The target is a ParB N-terminal domain-containing protein from Pseudomonadota.

Target sequence: MTKILTNYSILKLPVSQLRPSEKINVEAARMLAKTIAEKGKWIQPILVENRHRVIMDGHHRHFCATLLGLSFIPCVLLSYGDPNLDVTYWSDSAPVAVDQIIQAGLSGELMKLKTTRHRLQVPLPTCSVDLDDLR

Starting binder sequence: MLKKEDIKKLLKLDRKELRKFFKKLIKKYIKNDDYRSLEEVMNQLNEGIRDPKYSKKQKKKLRKMRKEFFKLFLEEVEREERKKKKKQ

Backbone model:
Amino acid sequence: MTKILTNYSILKLPVSQLRPSEKINVEAARMLAKTIAEKGKWIQPILVENRHRVIMDGHHRHFCATLLGLSFIPCVLLSYGDPNLDVTYWSDSAPVAVDQIIQAGLSGELMKLKTTRHRLQVPLPTCSVDLDDLR
Amino acid sequence: MLKKEDIKKLLKLDRKELRKFFKKLIKKYIKNDDYRSLEEVMNQLNEGIRDPKYSKKQKKKLRKMRKEFFKLFLEEVEREERKKKKKQ
């Protein structure tokens, strides 16, 4: 099986354009926001579906951006057709119906915490963006 | 959910009225598990703070509102977490 090498660009997207598809643990997000604020930098971009801006991975970080009053989040835009993207249910590792994820994001009827797992099968670029540049 | 016109109305409220309004919203959204709407309130306050049509004085007040909303939100989250521990 050959994985396709692809350069993924990081884009700063408005927080308000991003649509969660899963619920979060609010206390975990609060603790993470404190850690991000202490570091003063955003390191890991979140994964976002490119047509509807539905969040694939990074729901807690998205909520952190809101808690921190940020305008933008570093994101990688992906399509579900990307051969490097593996999407499974956490419960049984079965393949996920992509329409379920998209409909959750569009409708706002969020799926339960830790329903889907989005994994890039190649290294995701990291960044070191000062939080002041995301305000 | 707050609309753009709602920001102007919030700027006219005194602090007591504002706290009462925010507490009511937070309790409603947490009760209904509607974190999307809670996040939208914060996002709209953040957008107001960045909006050039508001004066420096208005933006200072908006930043105070955001701080107050966040404080009240955290207090309600902590209250709900204590309820969960009592049930165990």

All structures and binding effects described here are predicted by computation, not measured in the laboratory.

## Candidate 1

The mutation E81→K reverses a charge in binder helix 4, where E81 has no lasting contact with the target. For E81→K, the model expects binding to rise, and this candidate becomes the parent sequence. K81 makes no lasting contact either, so the contacts do not explain the gain.

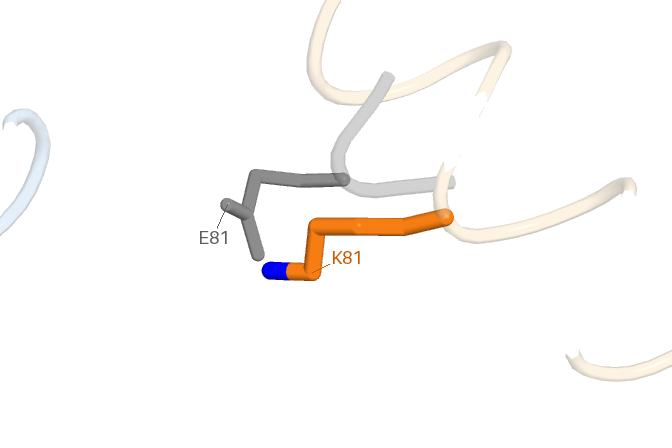
E81→K, with no target residue near enough to draw; close-ups show old side chains in gray, new ones in orange and target residues in blue. Dashes in these pictures mark polar contacts in a single prediction; the description keeps to bonds found in a majority of the models.

## Candidate 2

E39→D shortens a helix 3 residue that hydrogen-bonds to target H62 and T66 and rests against F63 and T66. In silico, it should lower affinity, and it is dropped. The binder cannot be placed with confidence. Aspartate keeps the charge but may lack the reach.

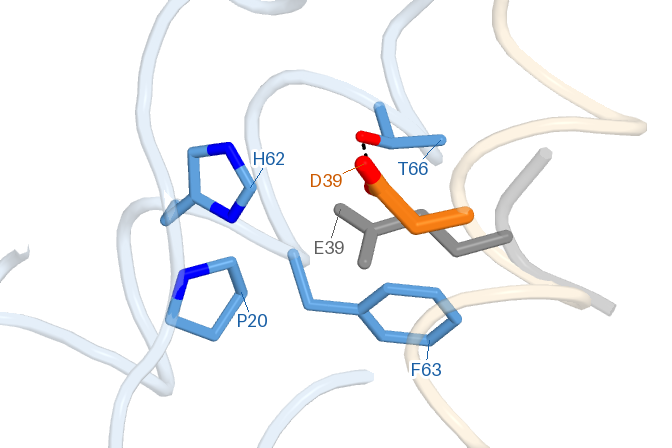
E39→D beside target H62, F63 and T66.

## Candidate 3

Y35→T removes a helix 3 ring lying against target I24 and L110. The predicted result is a large improvement on the parent sequence, and it is carried forward. T35 still touches I24, and binder L38 now meets target V26. A smaller side chain may let the helix settle closer.

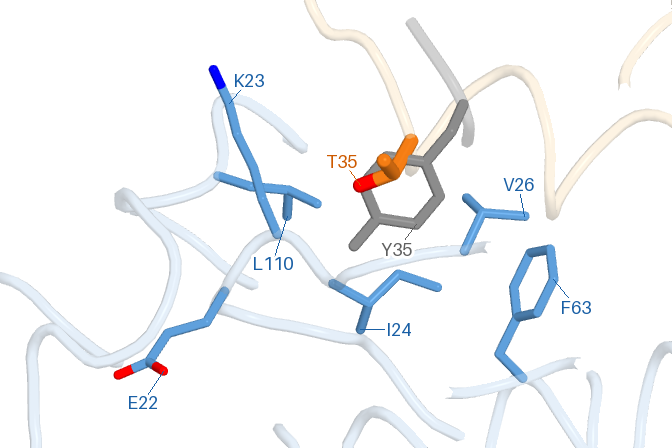
Y35→T among target I24, V26 and L110.

## Candidate 4

M1→G, D33→G and D34→N alter binder loops. Only D33 has a steady contact, a salt bridge to target K23. The mutant should bind far less avidly than the parent sequence and is discarded. N34 hydrogen-bonds to the target's G108 backbone and touches L110, but G33 only grazes K23, and binder L38 leaves target V26 and F63. The lost salt bridge may matter, though no mutation is isolated.

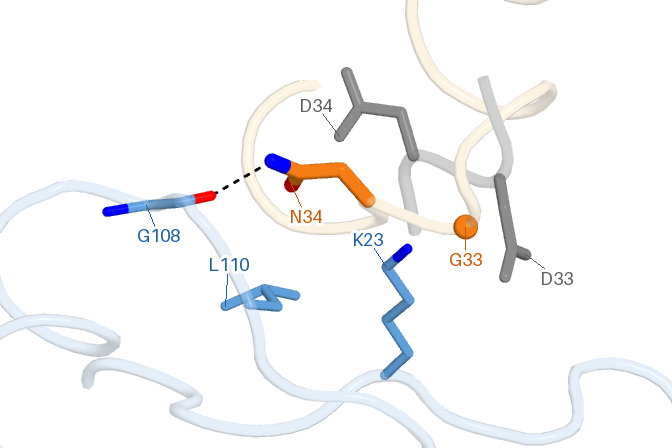
D33→G and D34→N near target K23, G108 and L110.

## Candidate 5

R36→L replaces a helix 3 arginine resting on target G108 and L110. Predicted binding is impaired, so the parent sequence stays. L36 keeps both contacts and adds target P20, which leaves the decline unexplained by contacts alone.

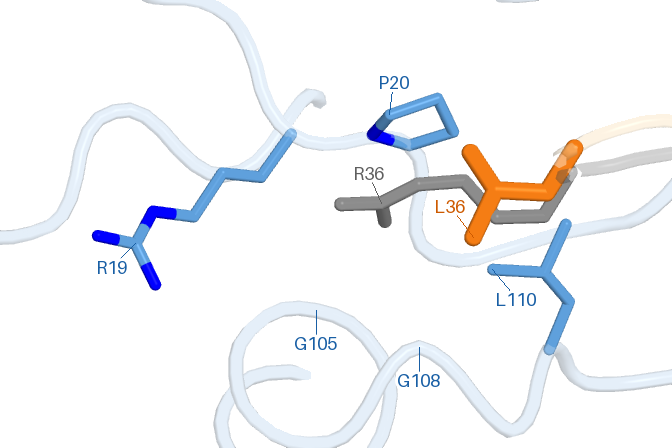
R36→L beside target P20, G108 and L110.

## Candidate 6

R36→N, E39→F and M42→T all fall in helix 3. R36 touches target G108 and L110, E39 engages H62, F63 and T66, and M42 lies on T66. The model expects binding to fall sharply, and the set is dropped. N36 keeps only L110, F39 covers the same patch without hydrogen bonds, and T42 bonds to T66 and touches L67. Binder R50 loses its bond to the target's G69 backbone. The blame cannot be assigned to one mutation.

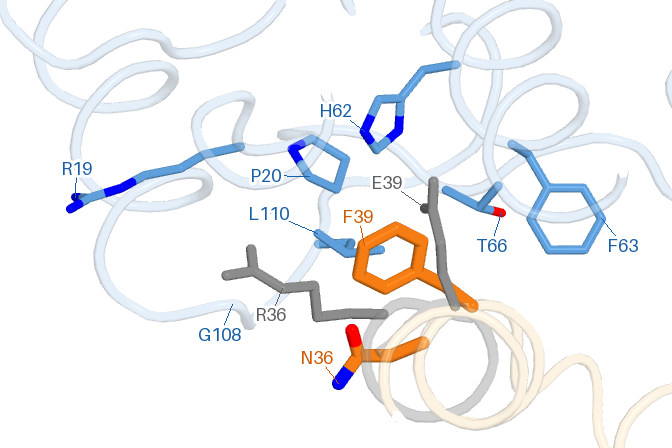
R36→N and E39→F near target H62, F63, T66 and L110.

## Candidate 7

N32→A, T35→F and E47→P replace binder residues that, respectively, graze target K23, touch I24 and hydrogen-bond to S16. In silico, they should lower affinity greatly, and none is kept. No reliable placement of the binder emerges. Proline may disrupt helix 3, and phenylalanine restores bulk at position 35, so either could contribute.

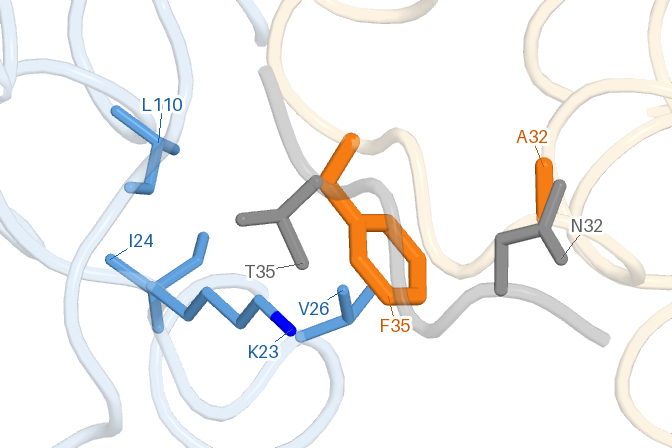
N32→A and T35→F near target K23, I24, V26 and L110.

## Candidate 8

L2→V trims a residue in the binder's N-terminal loop with no stable target contact. The mutant should bind about as well as the parent sequence, which is retained. V2 also stays clear of the target, consistent with a position outside the interface.

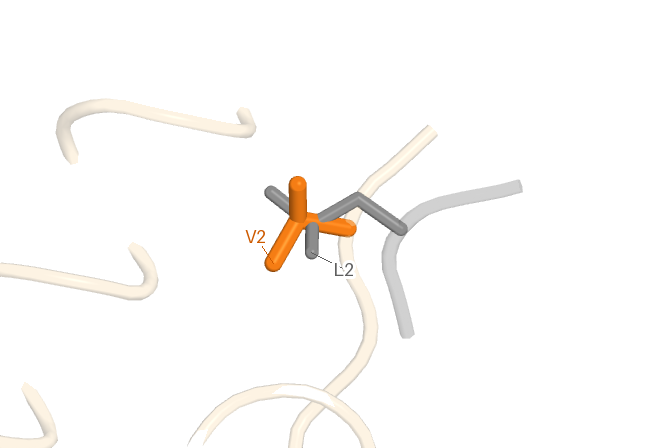
L2→V, with no target residue close enough to draw.

## Candidate 9

T35→A, N46→Q and F70→L span helices 3 and 4. T35 touches target I24, N46 bonds to the T66 backbone, and F70 lies across V26, R30 and L67. Predicted binding is severely impaired, and the candidate is set aside. The binder shifts: A35 keeps I24, Q46 only skims the target's G69–S71 loop, and binder L70 retains just L67. Binder R50 also loses its bond to target G69. These combined losses probably loosen the fit.

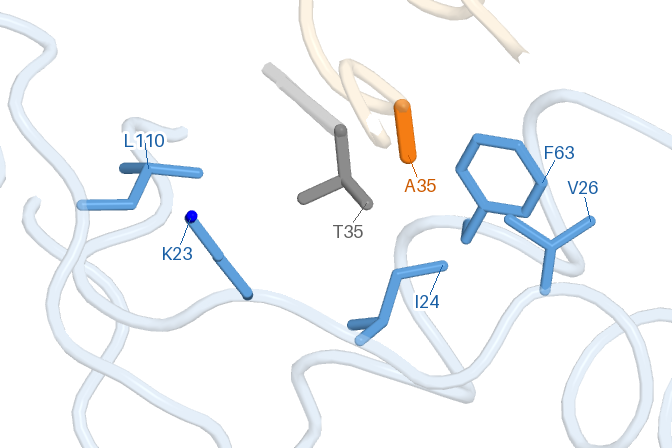
T35→A among target I24, V26, F63 and L110.

## Candidate 10

R66→F changes a helix 4 arginine that only brushes target G69. The model expects binding to fall steeply, so the parent sequence stands. Binder F66 and M42 both gain contact with target L67, while binder L38 leaves V26. The contacts offer no clear reason for so large a drop.

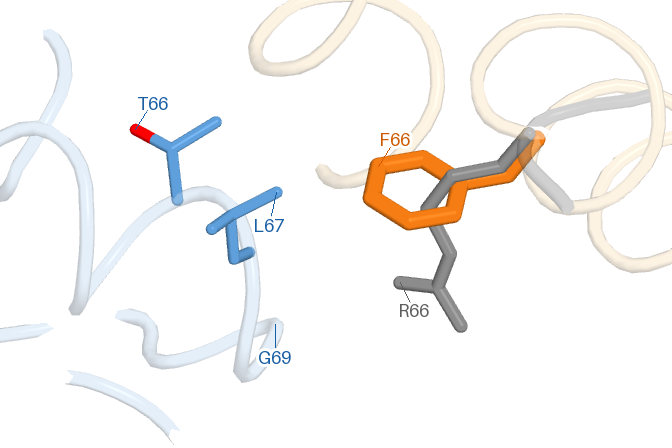
R66→F beside target T66, L67 and G69.

## Candidate 11

R36→Q, E39→P and F73→Y come together. R36 touches target G108 and L110, E39 engages H62, F63 and T66, and F73 in helix 4 rests on V26. In silico, the set should lower affinity, and it is not kept. Q36 retains only L110 and P39 only F63, while Y73 stays on V26. Proline cannot make glutamate's hydrogen bonds and may strain the helix, though its effect is not isolated.

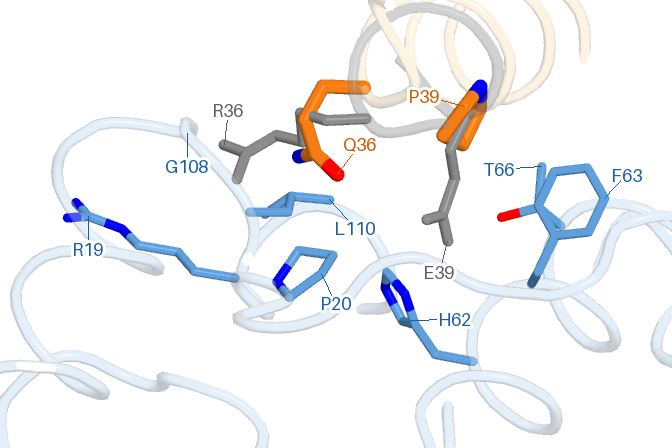
R36→Q and E39→P near target H62, F63, T66 and L110.

## Candidate 12

R36→L is combined with F70→K and L74→F. R36 touches target G108 and L110, F70 covers V26, R30 and L67, and L74 touches R30. The prediction is an improvement, giving a new parent sequence. L36 adds target P20, K70 hydrogen-bonds to the L67 backbone, and F74 spans R30 and L67. Binder F73 and V77 gain target F63 and E27, respectively, while L38 loses its contacts. Since R36→L alone was unfavorable, the helix 4 pair likely supplies the benefit, perhaps with F74 replacing the ring lost at 70.

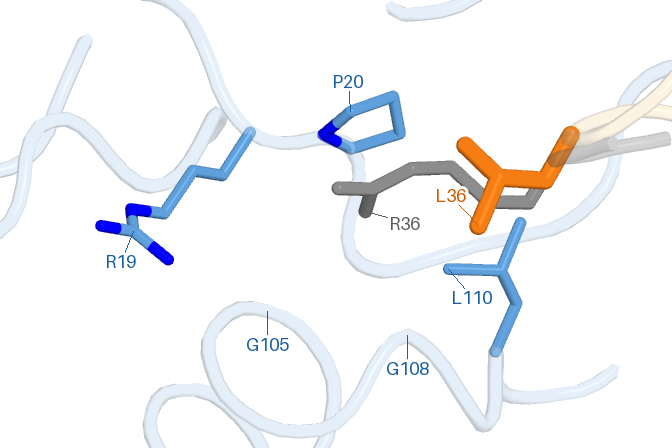
R36→L near target P20, G108 and L110.

## Candidate 13

M1→G, E39→M and R66→F are applied together. M1 has no steady contact, E39 bonds to target H62 and the F63 backbone and touches T66, and R66 brushes G69. The mutant should bind more avidly and becomes the parent sequence.

G1 remains free, M39 lies against target H62, F63 and T66, and F66 settles on G69. Binder N43 gains a hydrogen bond to target T66. Methionine's long, flexible chain may suit this partly hydrophobic patch, but no mutation earns the credit alone. R66→F fared badly earlier, so its surroundings appear to matter.

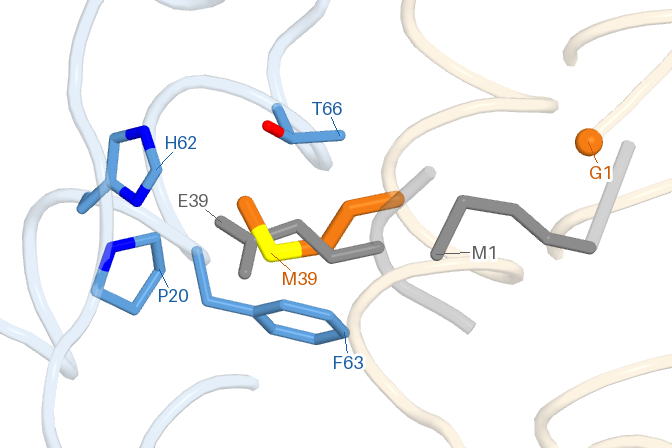
E39→M and M1→G, with target H62, F63 and T66.

## Candidate 14

T35→V swaps a hydroxyl for a methyl on a binder residue now only skimming target V26 and L110. Predicted binding is essentially preserved, and the parent sequence keeps T35. V35 touches target F63. Compact shape probably matters more here than the hydroxyl.

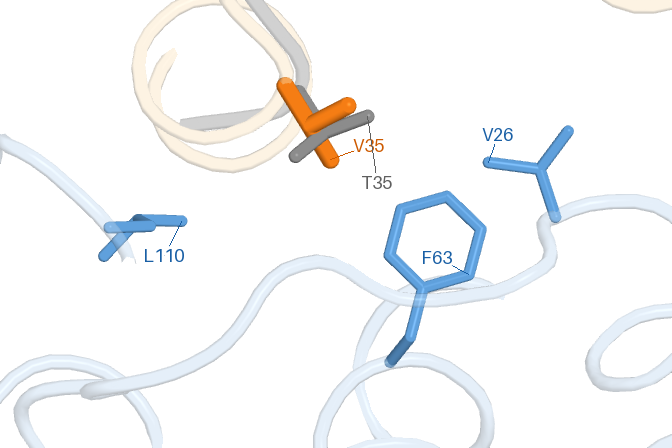
T35→V among target V26, F63 and L110.

## Candidate 15

N46→Y, F66→M and F74→N affect both contact helices. N46 bonds to the target backbone at G69 and L70, F66 rests on G69, and F74 covers R30 and L67. The model expects binding to fall, and the set is dropped. Y46 keeps the G69 bond but not the L70 bond, M66 has no steady contact, and N74 hardly reaches R30. Binder N43 and E47 also lose their hydrogen bonds. Losing the helix 4 rings plausibly contributes.

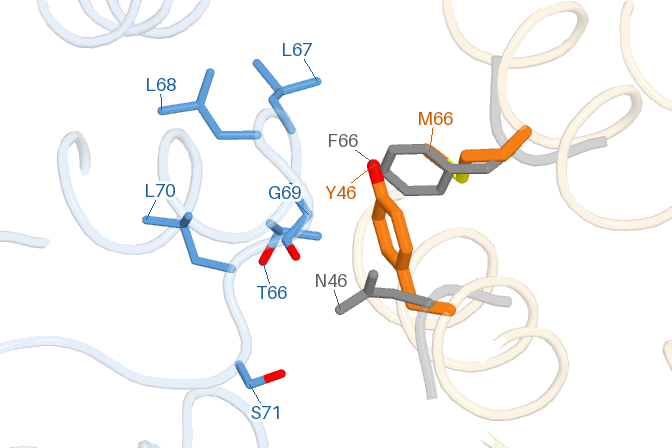
N46→Y and F66→M near target L67, G69, L70 and S71.

## Candidate 16

R50→K changes a helix 3 residue that bonds to target S71 and the G69 backbone and lies against R135. In silico, it should leave affinity about the same, and it is not adopted. K50 keeps both bonds but loses R135, a contact that seems dispensable.

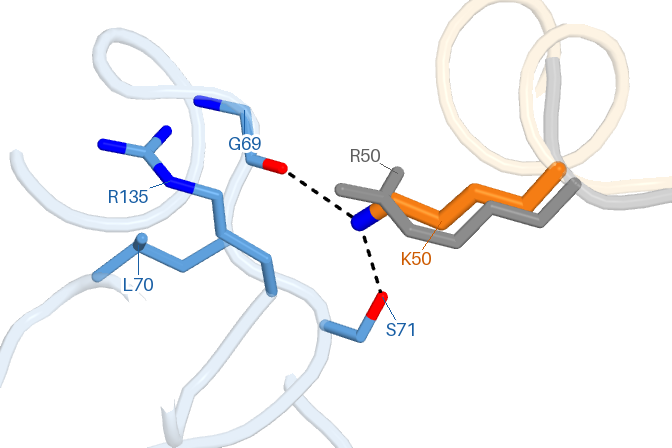
R50→K beside target G69, S71 and R135.

## Candidate 17

R50→F puts a ring in place of the same arginine, with its contacts to target G69, S71 and R135. The prediction is no real change, so the parent sequence stands. F50 keeps only R135, while binder N46 gains a bond to target S71, which may compensate.

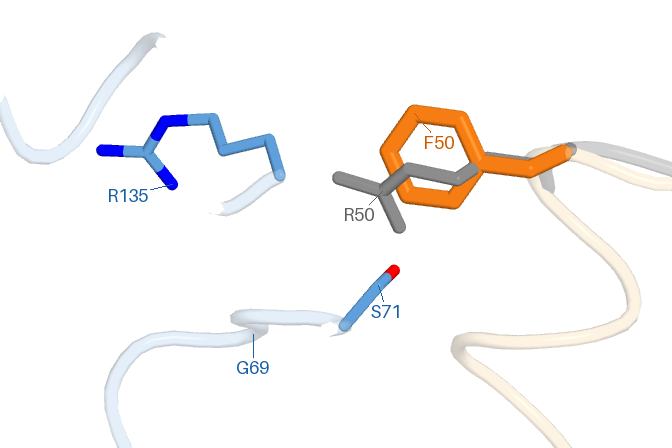
R50→F beside target G69, S71 and R135.

## Final design

The best design overall is candidate 13, carrying M1→G, Y35→T, R36→L, E39→M, R66→F, F70→K, L74→F and E81→K. It is predicted to bind far better than the start, with a confidently modelled interface.

Final binder sequence: GLKKEDIKKLLKLDRKELRKFFKKLIKKYIKNDDTLSLMEVMNQLNEGIRDPKYSKKQKKKLRKMFKEFKKLFFEEVEREKRKKKKKQ

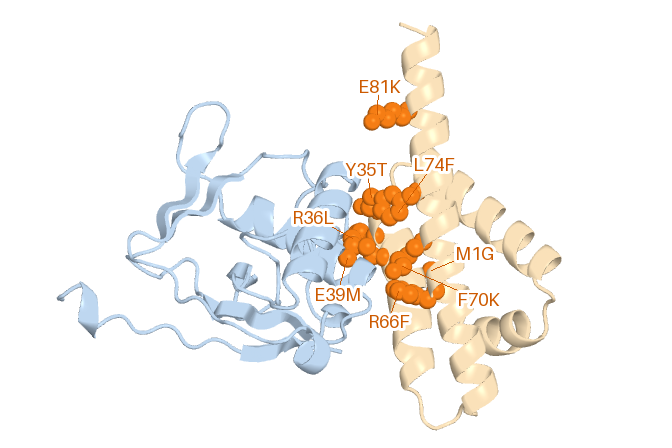
The final complex, with the target pale blue, the binder pale orange and side chains that differ from the start as orange spheres.

## What the target wants

The predictions favor a hydrophobic center formed by binder helices 3 and 4. M39 and M42 together cover target H62, F63, T66 and L67, while F73, F74 and V77 extend the packing over V26 and R30. Position 35 does best with a small, branched side chain, threonine or valine.

Polar contacts surround this center: binder D33 pairs with target K23, N43 bonds to T66, N46 to the G69 and L70 backbone, E47 to S16, and K70 to the L67 backbone. Position 50 is tolerant, accepting arginine, lysine or phenylalanine. Lysine is favored over glutamate at 81 despite making no steady contact.

The predictions disfavor tyrosine at 35 and aspartate at 39. Prolines in helix 3 and removal of D33 also look risky, though both were tried only alongside other mutations. L36 and F66 each lower predicted binding when introduced alone, so they are supported only in combination with other changes.